A histidine near the start of a helix, flanked by a serine, a valine and a phenylalanine, marked the binding site on a DUF7674 domain-containing protein from Actinomycetes. An 89-residue minibinder against this target was modified step by step, each change being made to the best design so far, called the template. Nothing was measured: the structures were predicted, and every effect on binding was computed from the modelled interface.

Target sequence: MGDWRTRASALLPELSAVVERESWSCHVFLSELWQLAAEAHRAGDDDVLGRVYGFAHWCFQQPEQFLANASVVSFYEHVFDEWELRDEVAPWLPAEVVDKVRPLWEWRWPAERLSEVDQLLGATPPPGRNAV

Starting binder sequence: MTPEEELKEALKGVDTKEELEFIKEVFRDVGESKGLSPEQKFDYLINGLYILSQEGKLSIKAFQAMKDFLKENREDIDEVIELMEEVEN

Predicted complex (target, then binder):
């Protein structure tokens, strides 16, 4: 099963059916993880949000390039896809993640959206910094 | 559209022969790997293409076009790998 599957099952029981599908890709799981995050943002469910963003950041921090890269292209690239949630999303993004994902956003977005995201991220301290 | 038609559309995002050759190399390497499930092939293709982009060998434009194509054709990955071998420079 791989290390991320065991951790995902323990941390995110809401997605256990996704994990239990044999041979499911980590890219597909991370896309489903974003869908759960979007629902949690709409519901104001800070417990789910903490576990979702904690798992994504754990993936990003892994020395294994495969999993870290998957977190960028399948989770973090998409966190502003539901534009109405942007104010809720912005505080959750660490600066090192933003640096890595920004080239993907620059290609997809018009300059106006990119500028607004830059302002949101400049006004909001990253979650978890010195908070632990 | 068929996977072949979608591949041709996605390759419009690939501007140079050099980029196409790097893409074909990633697809060939994954296709020649033994013991990979279709889901693992999908993951390795996306990761391999993103690595090319990080190395400056593939533009972000080409990477995004290929990523979108792979996501739309996830259930036909073995066919897609064979189709890519047939693409001419």
């Amino acid at each position: 099963m791989g290390d991320w599957r065991t951790r995902a099952s323990a941390l995110l029981p809401e997605l256990s059916a996704v994990v239990e599908r044999e041979s499911w890709s980590c890219h597909v799981f991370l896309s489903e993880l974003w869908q759960l995050a979007a629902e949690a943002h709409r519901a104001g469910d800070d417990d789910v949000l903490g576990r979702v963003y904690g798992f994504a950041h754990w993936c990003f921090q892994q020395p294994e390039q495969f999993l870290a890269n998957a977190s960028v292209v399948s989770f973090y690239e998409h966190v502003f896809d539901e534009w109405e949630l942007r104010d809720e999303v912005a505080p959750w993004l660490p600066a090192e993640v933003v640096d890595k994902v920004r080239p993907l956003w620059e290609w997809r977005w018009p300059a106006e959206r990119l500028s607004e995201v830059d302002q949101l991220l400049g006004a909001t301290p990253p979650p978890g910094r010195n908070a632990v | 559209m068929t996977p072949e038609e979608e591949l041709k559309e996605a390759l419009k995002g690939v501007d140079t022969k050099e980029e196409l050759e790097f893409i074909k190399e990633v697809f060939r390497d994954v296709g020649e790997s033994k013991g990979l499930s279709p889901e693992q092939k999908f993951d390795y293709l996306i990761n391999g293409l993103y690595i090319l982009s990080q190395e400056g060998k593939l533009s972000i434009k080409a990477f995004q076009a290929m990523k979108d194509f792979l996501k739309e054709n996830r259930e036909d990955i073995d066919e897609v790998i064979e189709l890519m071998e047939e693409v001419e420079n």

Two binder helices formed most of the starting interface. Helix 3 lay against the target's Ser25, His27 and Phe66, while helix 4 faced its Val73, Glu77, Leu104, Trp107 and Arg108.

The first step, N47E in helix 3, left predicted binding about the same. Binder Asn47 had rested against target Phe66, hydrogen bonding to that residue's backbone and to His27. Glutamate stayed against Phe66 but bonded to target Asn69 instead, a trade that may have roughly balanced out.

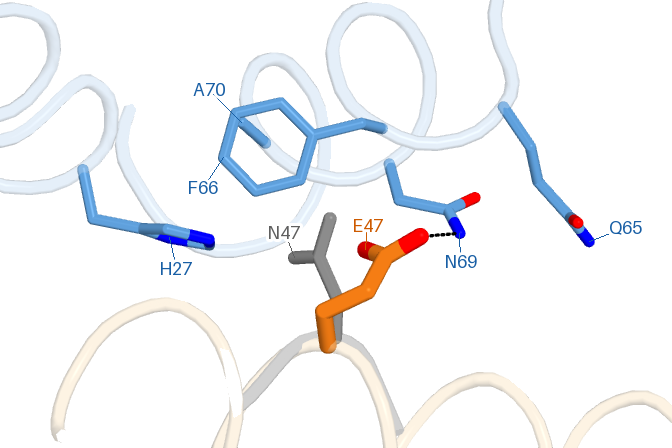
N47E is shown with the old side chain in gray, the new one in orange, and target residues including His27, Phe66 and Asn69 in blue. Here and below, any dashes link polar atoms that lie close in one sampled model; the description keeps to bonds found in a majority of the models.

D68N, in helix 4, was computed to be neutral. Removing the charge ended a salt bridge with target Arg108, which also lost its hydrogen bond to binder Gln64. However, Arg108 no longer sat near the like charge of binder Lys67, a possible compensation.

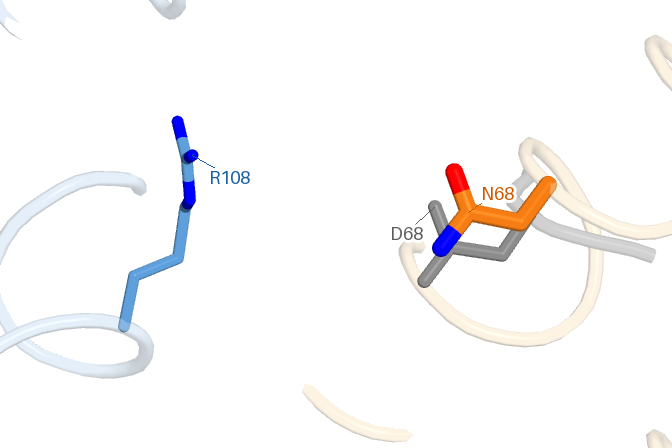
D68N is shown beside target Arg108.

The calculation was indifferent to R74Y, in a binder loop. Arginine and tyrosine both leaned on target Val28, suggesting that an aliphatic stem and an aromatic ring covered it about equally well.

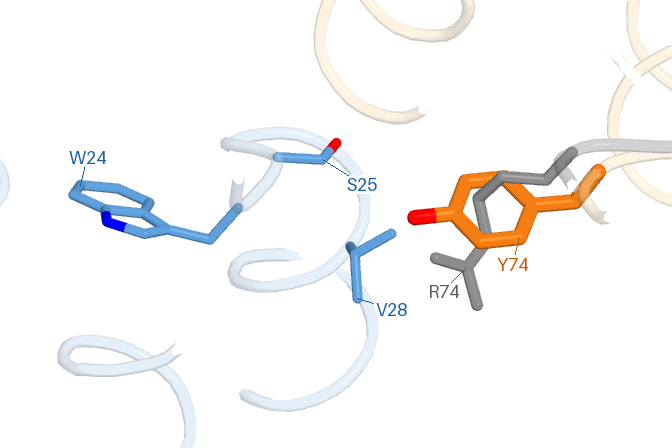
R74Y is shown with target Trp24, Ser25 and Val28.

Y50R, in helix 3, gave a much poorer predicted binder. The tyrosine had fitted against target Asn69, Val73 and Leu104, whereas the arginine variant could not be placed reliably on the target. A flexible, charged side chain was probably a poor substitute for a ring on this largely nonpolar patch.

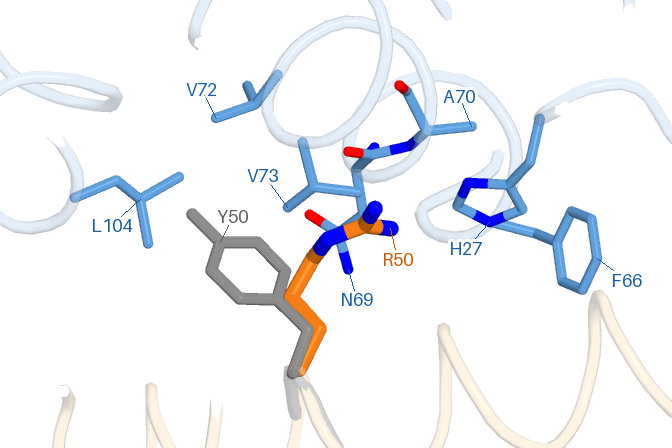
Y50R is laid onto the template's pose, near target Asn69, Val73 and Leu104.

D68Q made no appreciable predicted difference. Like asparagine, glutamine formed no lasting target contact, and target Arg108 again parted from binder Gln64 and Lys67. Together, the two amides suggested that the salt bridge from binder Asp68 was dispensable.

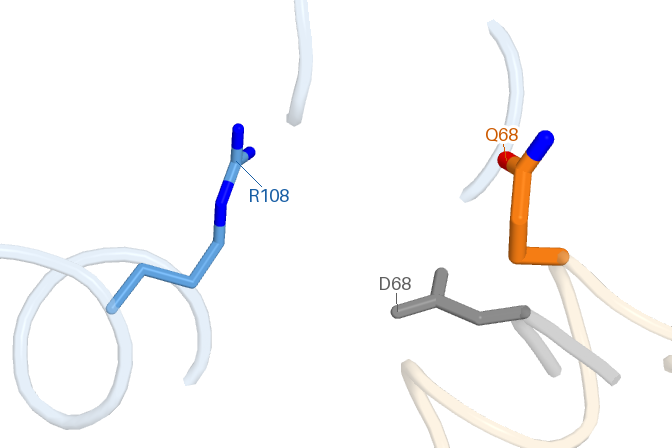
D68Q is shown beside target Arg108.

Y44L, in helix 3, came out level with the template in the calculation. Leucine only grazed target Phe66, where tyrosine had made firm contact, and binder Tyr50 drew away from target Leu104. New packing of binder Phe42 on target Val28 and binder Asp43 on target Trp24 may have offset these losses.

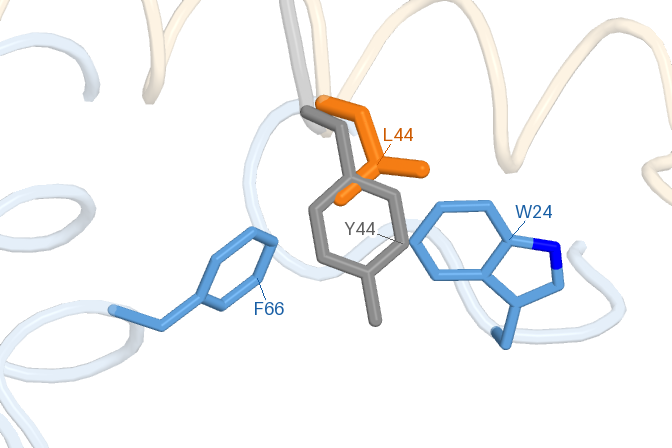
Y44L is shown with target Trp24 and Phe66.

The predicted effect of K67M, in helix 4, was negative. Lysine had formed a salt bridge with target Glu77 and a hydrogen bond to the backbone of Val73. Methionine merely rested on Val73. It had similar reach but no charged tip, pointing to the amino group as the useful part of the lysine.

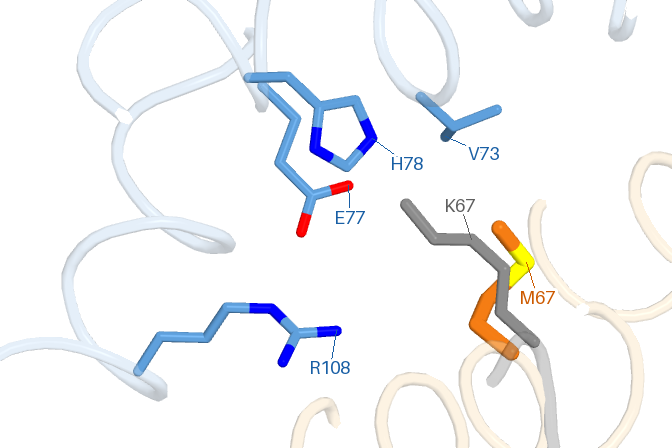
K67M is shown with target Val73, Glu77, His78 and Arg108.

K67F was also disfavored by the calculation. The ring touched target Val73 without replacing the lysine's polar bonds, and binder Asn47 exchanged its hydrogen bonds to target His27 and Phe66 for one to Asn69. More hydrophobic surface apparently could not make up for the missing charge.

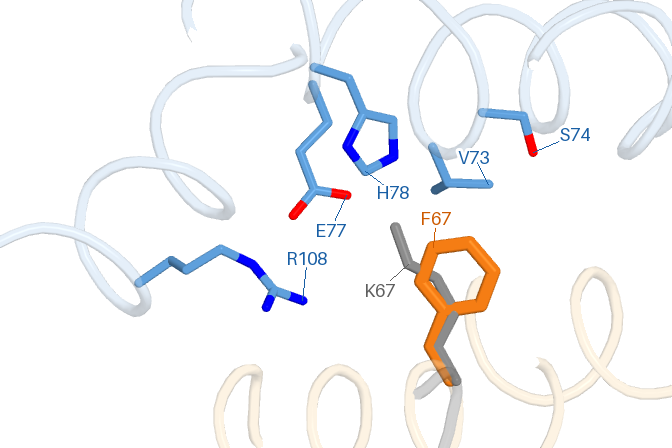
K67F is shown with target Val73, Ser74, Glu77 and His78.

N47K was computed to be strongly unfavorable. Where asparagine had bonded to target His27 and the Phe66 backbone, lysine left no trustworthy model of the complex. Since glutamate had been tolerated, the likely trouble was lysine's positive charge or greater length, more than the loss of those bonds.

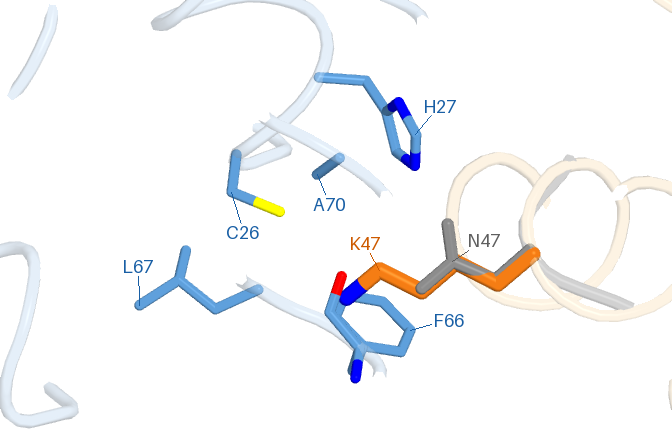
N47K is laid onto the template's pose, near target Cys26, His27 and Phe66.

I60V, in helix 4, was neither favored nor disfavored by the calculation. Valine preserved the isoleucine's contacts with target Leu104 and Trp107 and also met Pro103, so a smaller branched side chain seemed sufficient for this nonpolar surface.

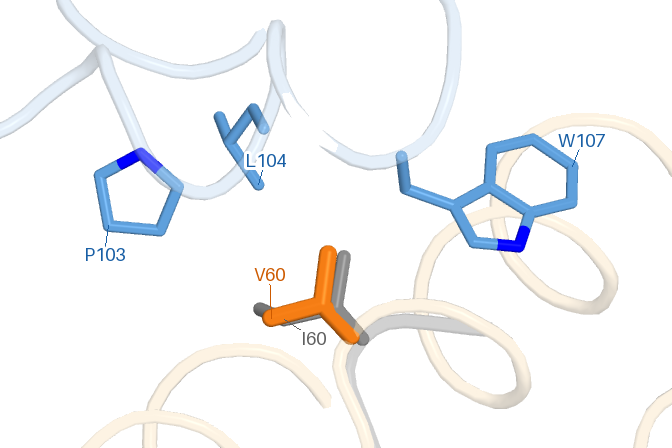
I60V is shown with target Pro103, Leu104 and Trp107.

D43K, in helix 3, had a large negative predicted effect. The aspartate had nestled among target Ser25, His27 and Phe66, hydrogen bonding to Ser25 and the backbone of Cys26. With lysine, the binder's placement became uncertain. Aspartate often accepts hydrogen bonds from exposed backbone amides at the start of a helix, a role that lysine's side chain could not have filled.

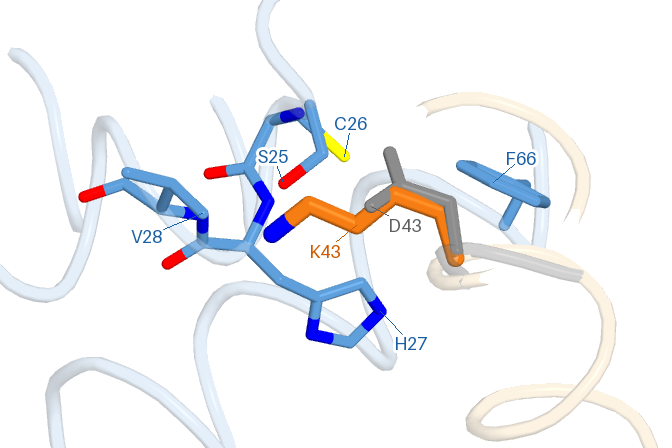
D43K is laid onto the template's pose, near target Ser25, Cys26, His27 and Phe66.

S37N, in a binder loop, left predicted binding essentially unchanged. Serine had made no persistent contact, and asparagine reached target Trp24 without evident benefit. The starting design was still the template.

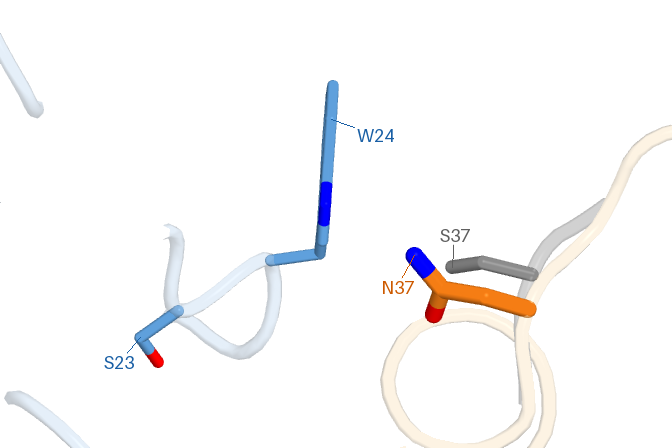
S37N is shown with target Ser23 and Trp24.

Q64E, in helix 4, produced a much better predicted binder and became the template. Glutamine had hydrogen bonded to target Glu77, Arg108 and the Leu104 backbone, and had lain against Trp107 and Arg108. Glutamate gave up these contacts and sat near the like charge of Glu77, although binder Lys67 was no longer close to the positive target Arg108. The contacts did not explain so large a gain. Longer-range attraction to Arg108 was conceivable, but this model showed no salt bridge to it from the glutamate.

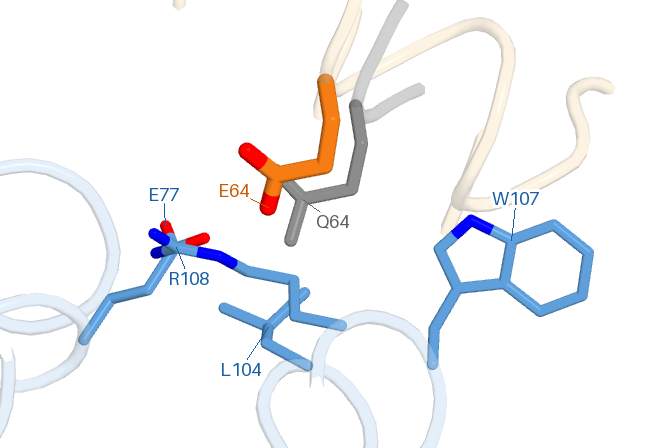
Q64E is shown with target Glu77, Leu104, Trp107 and Arg108.

On the new template, E64Y was heavily disfavored by the calculation. Tyrosine removed the negative charge beside target Glu77, yet no dependable binding arrangement emerged. Both glutamine and glutamate had been accommodated, so the ring may have been too bulky.

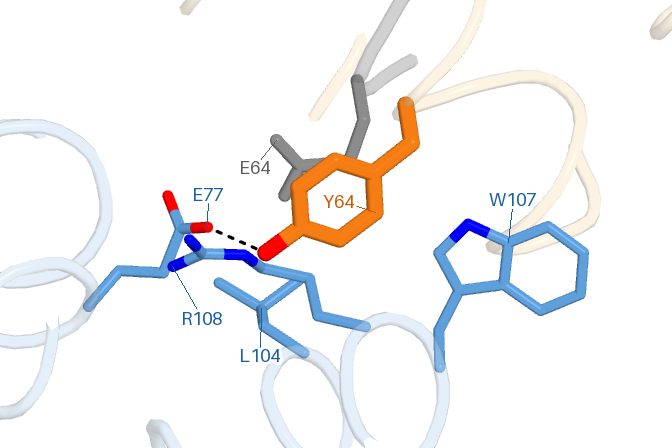
E64Y is shown with target Glu77, Leu104, Trp107 and Arg108.

D43I was a far poorer predicted binder than the template, and its position on the target could not be settled. Isoleucine's side chain had no way to reproduce the hydrogen bonds to target Ser25 and Cys26. This suggested that D43K had suffered from more than its positive charge.

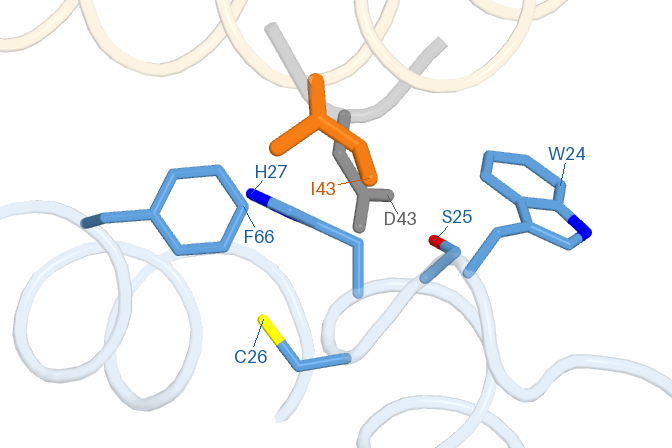
D43I is shown with target Ser25, Cys26, His27 and Phe66.

For K67E, the predicted effect was sharply negative. In this template the lysine bonded to target His78 as well as to Glu77 and the Val73 backbone. Glutamate lost all of that and set a like charge beside Glu77, while binder Asn47 lost its bond to the target Phe66 backbone. A new salt bridge between binder Glu64 and target Arg108 did not rescue the variant. Reversing the charge appeared more costly than removing it, though those changes were made on different templates.

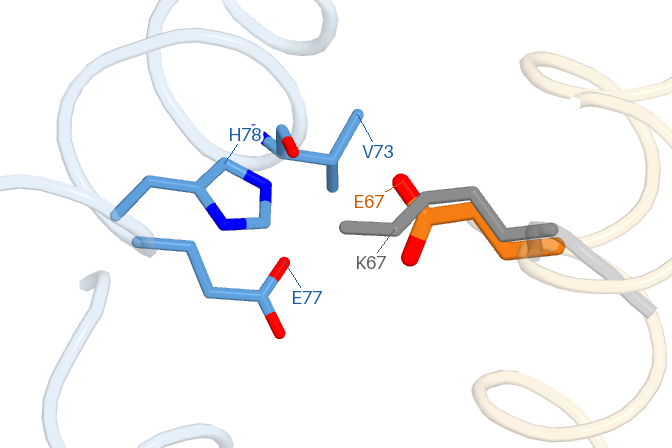
K67E is shown with target Val73, Glu77 and His78.

D43E was computed to be very unfavorable. Glutamate kept the charge, the packing and the bond to the target Cys26 backbone, but lost the hydrogen bond to Ser25. One helical turn away, binder Asn47 also lost its bonds to target His27 and Phe66. A single extra methylene seemed to upset a closely fitted network, and the substitutions at binder position 43 together implied that length mattered along with chemistry.

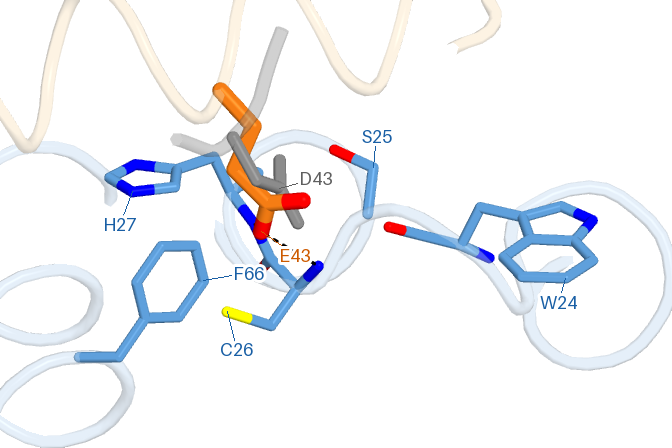
D43E is shown with target Ser25, Cys26, His27 and Phe66.

K71F, in helix 4, was favored by the calculation and was kept. Lysine had only brushed target Ser31, Val73, Ser74 and His78. Phenylalanine settled against His27, Val28 and Ser31, probably helping by covering surface that the flexible, charged side chain had left unused. Unlike K67F, this change added a ring without sacrificing a salt bridge.

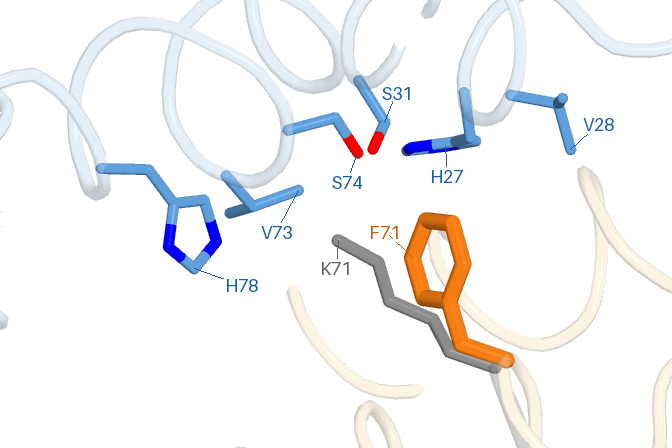
K71F is shown with target residues including His27, Val28 and Ser31.

The best design overall was Q64E+K71F, a far better predicted binder than the start, with a confidently modelled interface.

Final binder sequence: MTPEEELKEALKGVDTKEELEFIKEVFRDVGESKGLSPEQKFDYLINGLYILSQEGKLSIKAFEAMKDFLFENREDIDEVIELMEEVEN

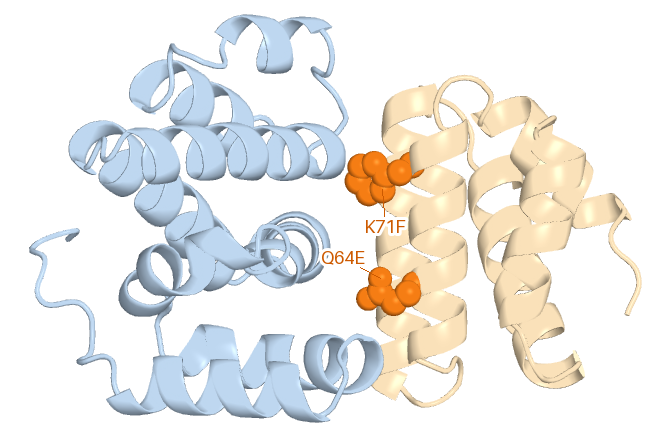
The whole final complex is shown with the target in pale blue, the binder in pale orange, and the side chains changed by Q64E+K71F as orange spheres.

Against this target, the predictions favored closely matched polar anchors surrounded by packing. Binder Asp43 supplied a short acidic side chain for target Ser25 and the Cys26 backbone, and binder Lys67 supplied a positive hydrogen bond donor for target Glu77, His78 and the Val73 backbone. Aromatic rings suited binder position 50, over target Val73 and Leu104, and position 71, against target His27 and Val28. Glutamate was strongly preferred at binder position 64, for reasons the contacts left open, while position 47 accepted asparagine or glutamate.

The changes tried at binder positions 37, 44, 60, 68 and 74 mattered little. The predictions argued against replacing Asp43, even with glutamate, against removing or reversing the charge of Lys67, and against lysine at 47, arginine at 50 or tyrosine at 64.